# Substitutions in an antibody Fv against a Bacteriovoracales carrier domain-containing protein

Target sequence: MASEKEVKDLISEITGIESEKISNDQEFKSDLQMDSIAIADLISSLEEDFEIVIEQEKAMEIKTVAQLLEHIS

Starting Fv: VH: EVQLQQSGADLVKPGASVKLSCTASGFTSNNYFIHWVKQRPEQGLEWIGRILHGNGETKYDPKFQGKATITTDTSSNTAYLQLSSLTSEDTAVYYCASLNPLEGIGLSYWGQGTSVTVSS VL: DIQMTQSPASLSASVGETVTITCRASGNIGFRLAWYQQKQGKSPQLLVYSVDSLADGVPSRFSGSGSGTQYSLKINSLQPEDFGSYYCQHKVGGLITFGGGTKLEIK

Co-folded model of the target and the binder:
Amino acid sequence: MASEKEVKDLISEITGIESEKISNDQEFKSDLQMDSIAIADLISSLEEDFEIVIEQEKAMEIKTVAQLLEHIS
Amino acid sequence: EVQLQQSGADLVKPGASVKLSCTASGFTSNNYFIHWVKQRPEQGLEWIGRILHGNGETKYDPKFQGKATITTDTSSNTAYLQLSSLTSEDTAVYYCASLNPLEGIGLSYWGQGTSVTVSS
Amino acid sequence: DIQMTQSPASLSASVGETVTITCRASGNIGFRLAWYQQKQGKSPQLLVYSVDSLADGVPSRFSGSGSGTQYSLKINSLQPEDFGSYYCQHKVGGLITFGGGTKLEIK
């Protein structure tokens, strides 16, 4: 599956949080302080760089890092 | 397993066009990307562009805008590279390739290449 | 636009030697770097992704490293099957750029 490391590296690029400090149970909004624009950047980068397409209605259901990793699995 | 099968070699005249094909098998959905890569004799790799198979959206390296047109036929799982106004600079092997999301941003699957020779 | 400068352009080495190939980016590319091997007359094959992760089936004598603008591929204890060409590759925003390549020849 897409590397947990690579997904966390991408979140790190967007947020500035060190990827080693990102855990799977963290919420994008409350724990990682990502607003709607940052979350859209994450989804767009998954498509453009990892070539993973997540349908918009499914993207709205993803709240945590673990939930994202499950969709990629 | 993903496999990419390319069309056979072409010998073409300057000024003509050529259309190369890349047929994919082993993908589990239409949401995959096909990339095209050029390699001139004894030279390096040049990325041309890519297409998202399911919706036909493309991106190109600026150097190939106007030279290359990438299209897809979803019913046959085939991507195409059309090269226009051929010159000797277009003589090359052309590869199609795709990414395995398990291996990050790298191109994991490659076709066998199609040789295009432009000669008068 | 990020340009990738690869060095050396060619390299001669003997079986059993350790070699290093470098790739320099014109700007910071972070984790977005891969390495390929291409044997004469064959399609390229992915070797390393995300700077330092080995693709499936790649022997552990290959290793990638680097950050920012400076990246390396190291091959420990060269084997006969390792001779060929090597390319680095960057990807951002869906755009791919390859380095110019390094030809590794048997001495």
């Amino acid at each position: 599956m897409a590397s947990e490391k690579e997904v966390k590296d991408l979140i790190s690029e967007i947020t500035g949080i060190e990827s080693e400090k990102i855990s799977n149970d963290q919420e994008f909004k409350s724990d990682l302080q990502m607003d709607s624009i940052a979350i859209a950047d994450l989804i767009s980068s998954l498509e453009e760089d990892f070539e993973i397409v997540i349908e918009q209605e499914k993207a709205m259901e993803i709240k945590t890092v673990a939930q994202l990793l499950e969709h990629i699995s | 397993e993903v496999q990419l099968q390319q069309s056979g070699a072409d010998l073409v005249k300057p000024g003509a066009s050529v259309k190369l094909s890349c047929t994919a098998s082993g993908f589990t959905s239409n949401n995959y990307f096909i990339h095209w890569v050029k390699q001139r004799p004894e030279q390096g790799l040049e990325w041309i562009g890519r297409i998202l198979h399911g919706n036909g959206e493309t991106k190109y390296d600026p150097k190939f805008q106007g030279k290359a047109t990438i299209t897809t036929d979803t019913s046959s799982n085939t991507a195409y590279l059309q090269l226009s106004s051929l010159t000797s600079e277009d003589t090359a092997v052309y590869y199609c390739a795709s990414l395995n999301p398990l291996e990050g941003i790298g191109l994991s699957y490659w076709g066998q290449g199609t040789s295009v020779t432009v000669s008068s | 636009d990020i340009q990738m400068t690869q060095s050396p352009a060619s390299l001669s080495a003997s079986v059993g030697e350790t070699v290093t190939i470098t790739c320099r980016a014109s700007g910071n590319i972070g984790f977005r770097l891969a390495w390929y091997q291409q044997k004469q007359g064959k399609s390229p094959q992915l070797l390393v992704y995300s700077v330092d992760s080995l693709a499936d089936g790649v022997p552990s004598r290959f290793s990638g490293s680097g950050s920012g603008t400076q990246y390396s591929l190291k091959i420990n204890s060269l084997q006969p099957e390792d001779f060929g060409s090597y390319y680095c590759q960057h990807k951002v925003g869906g755009l791919i750029t390859f380095g110019g390549g390094t030809k590794l020849e048997i001495k």

The site on this carrier domain-containing protein was largely acidic. It comprised helical residues K5, E6, D9, L10, E13 and E47 to F50, and loop residues M1, A2 and E51 to V53. Antibody residues are marked VH or VL and numbered sequentially along each chain, while unmarked residues belong to the target.

All structures and binding outcomes here were computed by a prediction model, and none was measured experimentally. Each step was built on, and compared with, the template, meaning the best design up to that point.

## 1. VH 105 and VL 50

The substitutions were I to L at position 105 of VH (CDR-H3) and S to N at position 50 of VL (CDR-L2). The isoleucine had packed against D49 and F50, and the serine had hydrogen-bonded to E6.

Predicted affinity was higher, and this became the template. VH L105 kept the packing and VL N50 the hydrogen bond, although VL N50 and VL Y49 did not pack against E6. Leucine may fit better beside F50, but the contacts did not explain the gain.

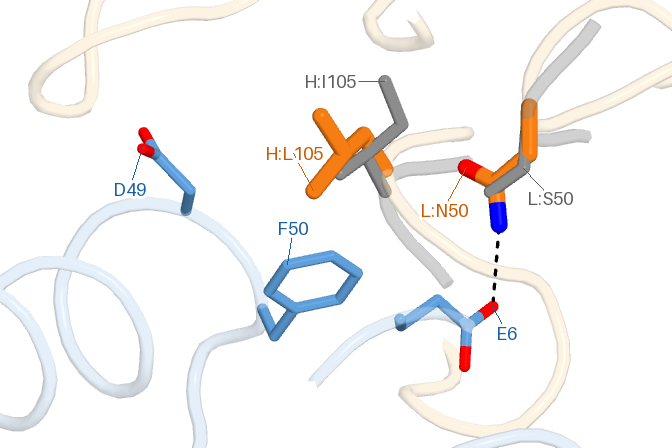
VH I105L and VL S50N with target E6, D49 and F50, showing old side chains in gray, new ones in orange and target residues in blue. Throughout, dashed lines are the polar contacts of just the one model drawn; the discussion ignores those that don't recur across predictions.

## 2. VH 105 and VL 50, 91 and 92

Both earlier substitutions were reversed, and VL CDR-L3 received K to G at position 91 and V to Y at position 92. The lysine had formed a salt bridge with E51 and hydrogen-bonded to the D49 backbone, while the valine only grazed D49.

The combination was predicted to weaken binding and was dropped. VL G91 and VL Y92 hardly reached D49, and VL G94 lost its backbone hydrogen bond there. VH R50 picked up E51, yet removing a cation from this acidic patch probably added to any cost of the reversals.

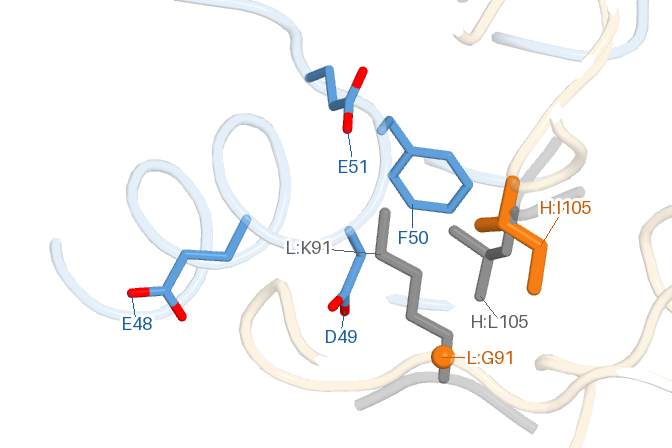
VH L105I and VL K91G with target E48, D49, F50 and E51.

## 3. VL 49 and 91

VL received Y to F at position 49, a framework residue that brushed E6, and K to L at position 91, which had held D49 and E51.

Predicted affinity was much lower, so the template stayed. The model could not place the antibody with confidence, leaving no contacts to interpret. Leucine offers neither lysine's charge nor its side-chain hydrogen bonds, a plausible but unisolated cause.

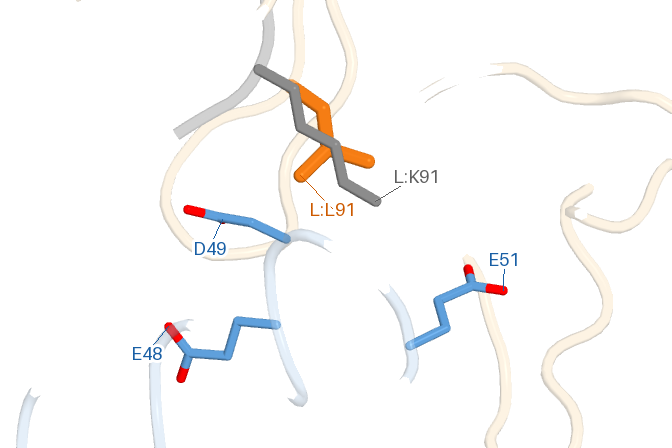
VL K91L with target E48, D49 and E51.

## 4. VH 33 and VL 50

This step paired F to Y at position 33 of VH (CDR-H1) with N to L at position 50 of VL. The old residues had packed against E51 and hydrogen-bonded to E6, respectively.

The pair was predicted to destabilize the complex and was not kept. VH Y33 added a hydrogen bond to E47, and VL L50 traded E6 for packing against K5 and F50. VH R50 and VH K59 lost their salt bridges to E48, which may have outweighed the new contacts.

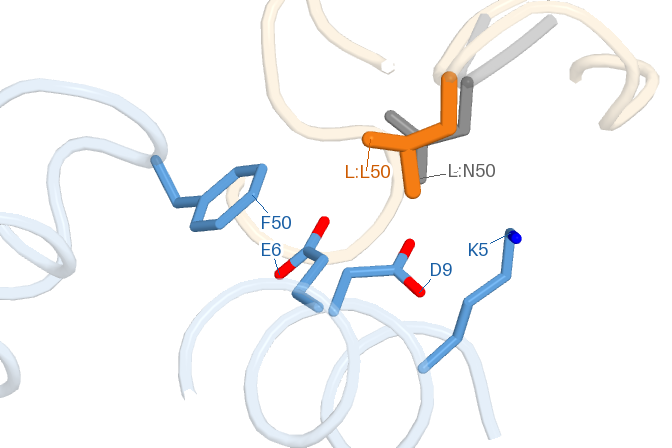
VL N50L with target K5, E6, D9 and F50.

## 5. VH 33 and VL 50

Here F to W at position 33 of VH accompanied N to S at position 50 of VL. The outgoing residues again contacted E51 and E6.

This was predicted to boost binding, and it became the template. VH W33 spread across E47, E51 and V53, while VL S50 kept the bond to E6. VH R50 gained a salt bridge to E51 and a hydrogen bond to the E48 backbone, and VH E57 no longer sat near the like-charged E47. The broader ring probably helped, though it was not tested alone.

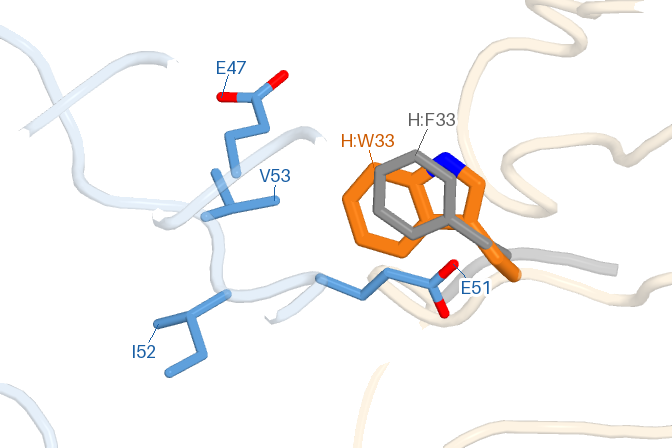
VH F33W with target E47, E51, I52 and V53.

## 6. VH 59 and 105

VH received K to H at position 59 (CDR-H2), where lysine had paired with E48, and L to Y at position 105, where leucine had rested on D49 and F50.

These were predicted to diminish binding sharply and were discarded. VH H59 made no lasting contact, and VH Y105 packed only against D49. VH R50 lost its salt bridge to E48, and VH W33 lost E47 and V53. Histidine, shorter and mostly neutral, was probably a poor partner for E48, and tyrosine may have been too bulky.

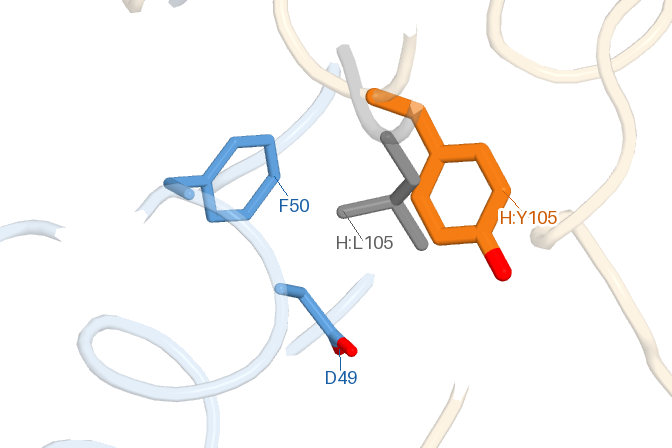
VH L105Y with target D49 and F50.

## 7. VL 32 and 94

The VL substitutions were R to I at position 32 (CDR-L1) and G to K at position 94 (CDR-L3). The arginine had bridged E13 and D49, and the glycine backbone had hydrogen-bonded to D49.

Predicted affinity was far lower, and the template was retained. No reliable binding geometry emerged. Isoleucine cannot pair with carboxylates, and replacing glycine may have strained the loop, so either could have been responsible.

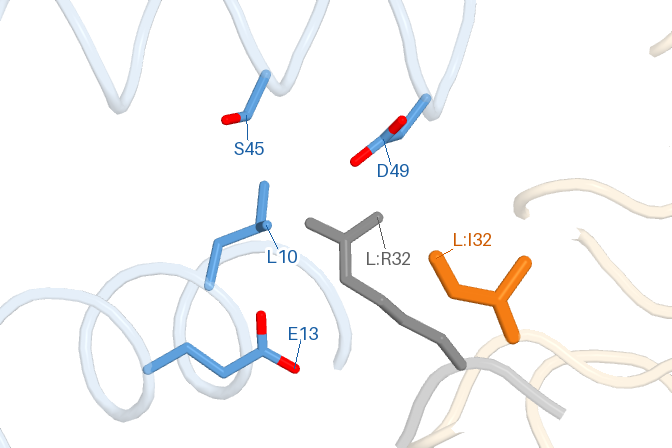
VL R32I with target L10, E13, S45 and D49.

## 8. VL 31 and 92

VL received F to Y at position 31 (CDR-L1) and V to R at position 92. The phenylalanine had lain against D9, L10 and F50, and the valine had skimmed D49.

Predicted affinity was essentially unchanged, and neither was adopted. VL Y31 preserved the ring's packing, and VL R92 formed a salt bridge with E13. That bridge may have added little because VL R32 already paired with E13 in the template.

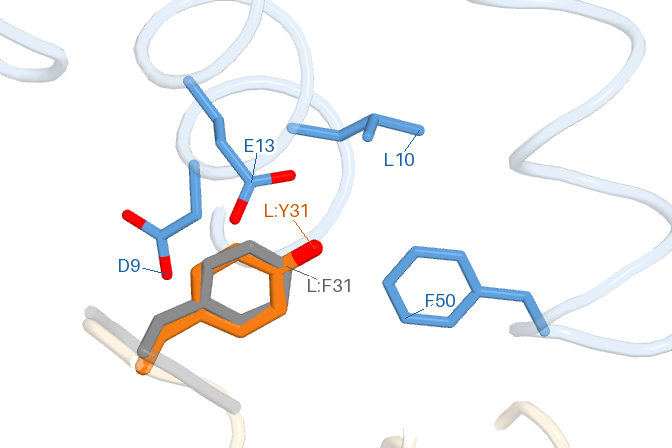
VL F31Y with target D9, L10, E13 and F50.

## 9. VH 52 and 102 and VL 92 and 93

VH received L to Y at position 52 (CDR-H2) and L to D at position 102 (CDR-H3), where neither leucine had a stable contact. VL received V to K at position 92, at the fringe of D49, and G to N at position 93, whose backbone bonded to D49.

The set was predicted to strengthen binding and became the template. VH Y52 packed against V53, and VH D102 lay against M1 and hydrogen-bonded to its backbone. The VL contacts were unchanged. Engaging both edges of the site plausibly helped, though no single substitution could be credited.

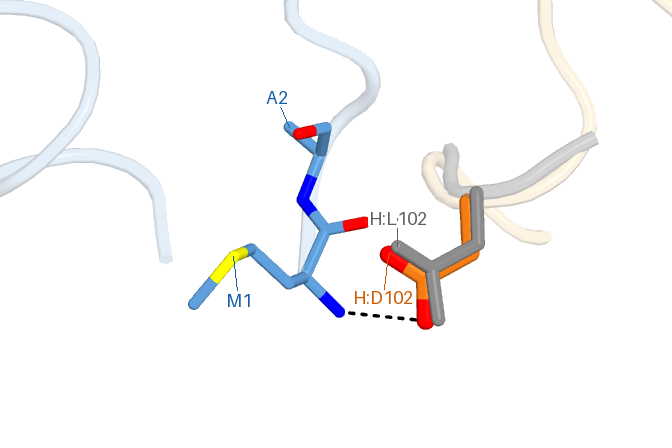
VH L102D with target M1 and A2.

## 10. VL 31 and 49

In VL, F to V at position 31 was combined with Y to R at position 49. The phenylalanine had covered D9, L10, E13 and F50, and the tyrosine had packed against E6.

The pair was predicted to destabilize the complex severely and was set aside. VL V31 shifted to K5, E6 and D9, and VL R49 found no lasting partner. VH R50 lost its salt bridges and VH Y52 left V53. Valine was probably too small to cover the hydrophobic L10 and F50.

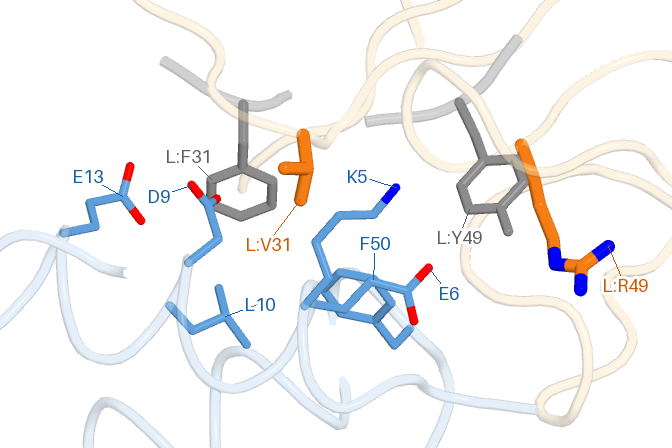
VL F31V and Y49R with target K5, E6, D9, L10, E13 and F50.

## 11. VH 105 and VL 92

This step combined L to Y at position 105 of VH with K to D at position 92 of VL. The leucine had packed against D49 and F50, and the lysine had grazed D49.

Predicted affinity was much lower, and the template stood. VH Y105 kept only F50, while VH P101 and VH D102 lost their packing against I52 and M1. VL D92 placed a negative charge beside D49. Repulsion and a crowded CDR-H3 were both plausible causes.

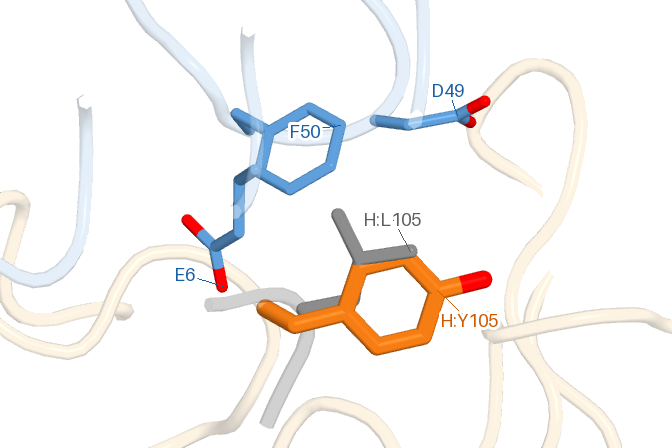
VH L105Y with target E6, D49 and F50.

## 12. VH 31 and VL 32

The substitutions were N to G at position 31 of VH (CDR-H1) and R to K at position 32 of VL. The asparagine had touched V53, and the arginine had paired with E13 and D49.

They were predicted to weaken binding greatly and were dropped. VH G31 made no stable contact, and packing by VH Y52, VH P101 and VH D102 was lost. VL K32 held D49 but not E13, suggesting that arginine's broad guanidinium group spans the two acids better.

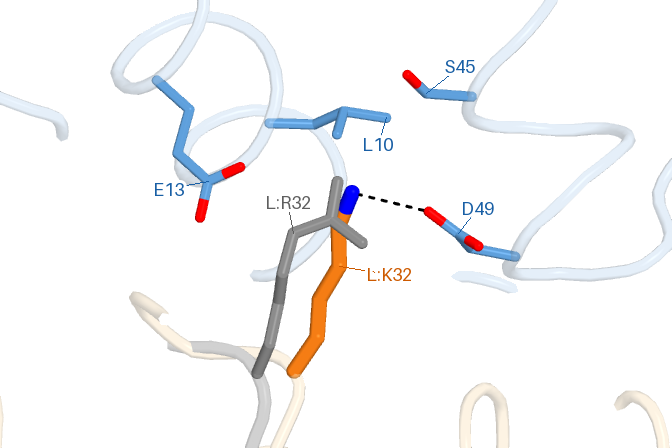
VL R32K with target L10, E13, S45 and D49.

## 13. VH 102 and VL 52

D to E at position 102 of VH came with D to E at position 52 of VL (CDR-L2). The aspartates had bonded to the M1 backbone and to K5, respectively.

Predicted binding stayed about level, so the template remained. VH E102 reproduced the M1 contacts, while VL E52 lost the salt bridge to K5, which therefore seemed to contribute little.

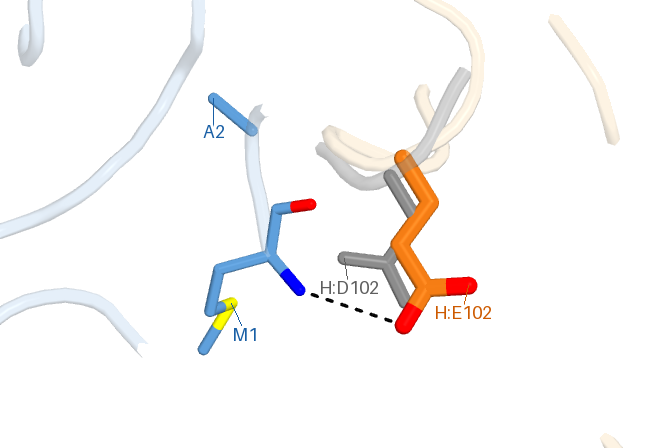
VH D102E with target M1 and A2.

## 14. VH 35 and 105 and VL 31 and 91

VH received H to N at position 35 (CDR-H1) and L to S at position 105, and VL received F to R at position 31 and K to N at position 91. The histidine and lysine had bonded to E51, and the leucine and phenylalanine had both packed against F50.

This was predicted to diminish binding drastically and was not kept. The antibody adopted a different pose, with VL R31 grazing D25, and VH S105 and VL N91 grazing target D31. Removing hydrophobic and polar anchors together probably left too little to hold the original site.

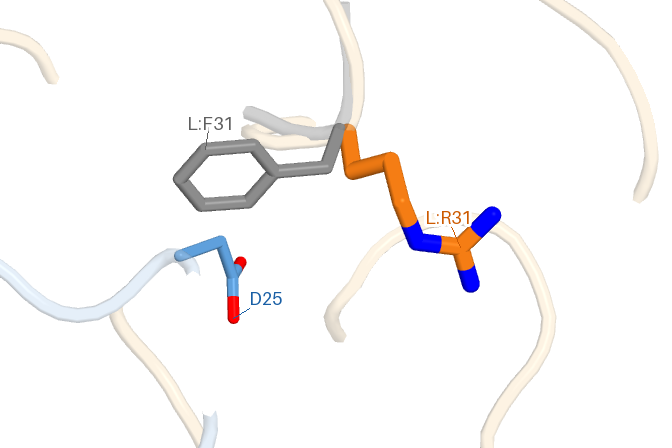
VL F31R with target D25, with the old binder laid onto the new pose.

## 15. VH 31, 33 and 53 and VL 31

VH received N to D at position 31, W to F at position 33 and H to L at position 53, alongside F to Y at position 31 of VL. The asparagine had touched V53, the tryptophan E47, E51 and V53, and the histidine nothing consistently. The phenylalanine had covered D9, L10, E13 and F50.

Predicted affinity was far lower, and the template was kept. VH D31 lost V53, VH F33 lost E47, and VH L53 stayed out of contact. VH R50 released E51 and the E48 backbone. VL Y31 kept its packing, as in step 8, pointing to the smaller ring or added negative charge in VH as likelier causes.

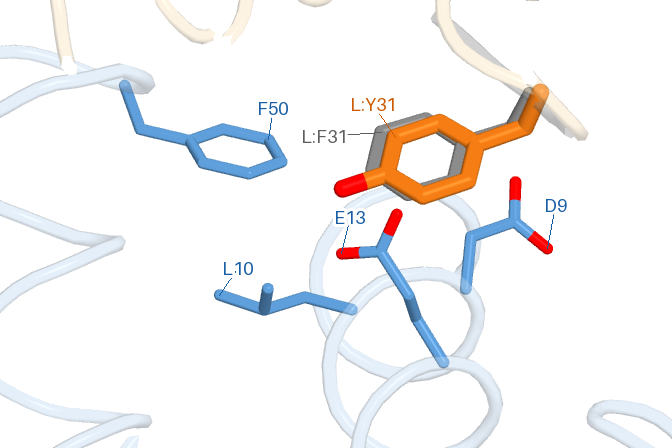
VL F31Y with target D9, L10, E13 and F50.

## 16. VH 52 and VL 32

Y to V at position 52 of VH was paired with R to N at position 32 of VL. The tyrosine had rested on V53, and the arginine had bridged E13 and D49.

The pair was predicted to destabilize the complex strongly and was discarded. VH V52 scarcely reached V53, which VH N31 and VH W33 also lost, and VL N32 formed neither salt bridge. Both replacements were probably too short, and asparagine also lacked the charge.

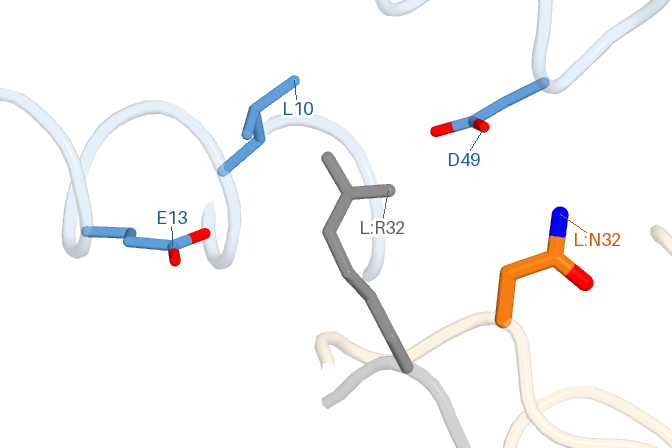
VL R32N with target L10, E13 and D49.

## The resulting design

The best design came from step 9: VH: EVQLQQSGADLVKPGASVKLSCTASGFTSNNYWIHWVKQRPEQGLEWIGRIYHGNGETKYDPKFQGKATITTDTSSNTAYLQLSSLTSEDTAVYYCASLNPDEGLGLSYWGQGTSVTVSS VL: DIQMTQSPASLSASVGETVTITCRASGNIGFRLAWYQQKQGKSPQLLVYSVDSLADGVPSRFSGSGSGTQYSLKINSLQPEDFGSYYCQHKKNGLITFGGGTKLEIK

It differed from the start by VH F33W, L52Y, L102D and I105L and VL V92K and G93N. Its predicted affinity was far higher, and its interface was modelled with confidence.

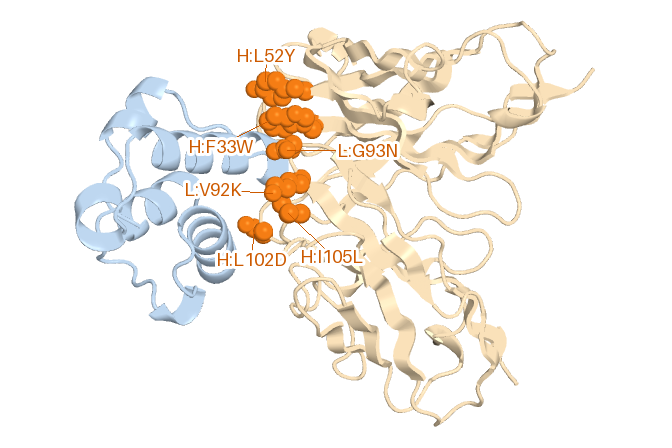
The whole final complex, with the target in pale blue, the binder in pale orange and side chains that differ from the start as orange spheres.

## What the target wants from a binder

Since substitutions always came in groups, these preferences are inferences. The predictions favored long, positively charged side chains facing the acids: VL R32 between E13 and D49, VL K91 at D49 and E51, and VH R50 and VH K59 at E48. VH H35 added a hydrogen bond to E51, as did VL S50 to E6 and the backbone of VL 93 and 94 to D49.

For packing, they favored an aromatic ring at VL 31 over L10 and F50, leucine at VH 105 beside F50, and VH W33 and VH Y52 around V53. Either acid suited VH 102 beside M1.

They argued against replacing the central cations, even arginine with lysine, and against shrinking the aromatic side chains, putting tyrosine at VH 105 or placing an acid beside D49.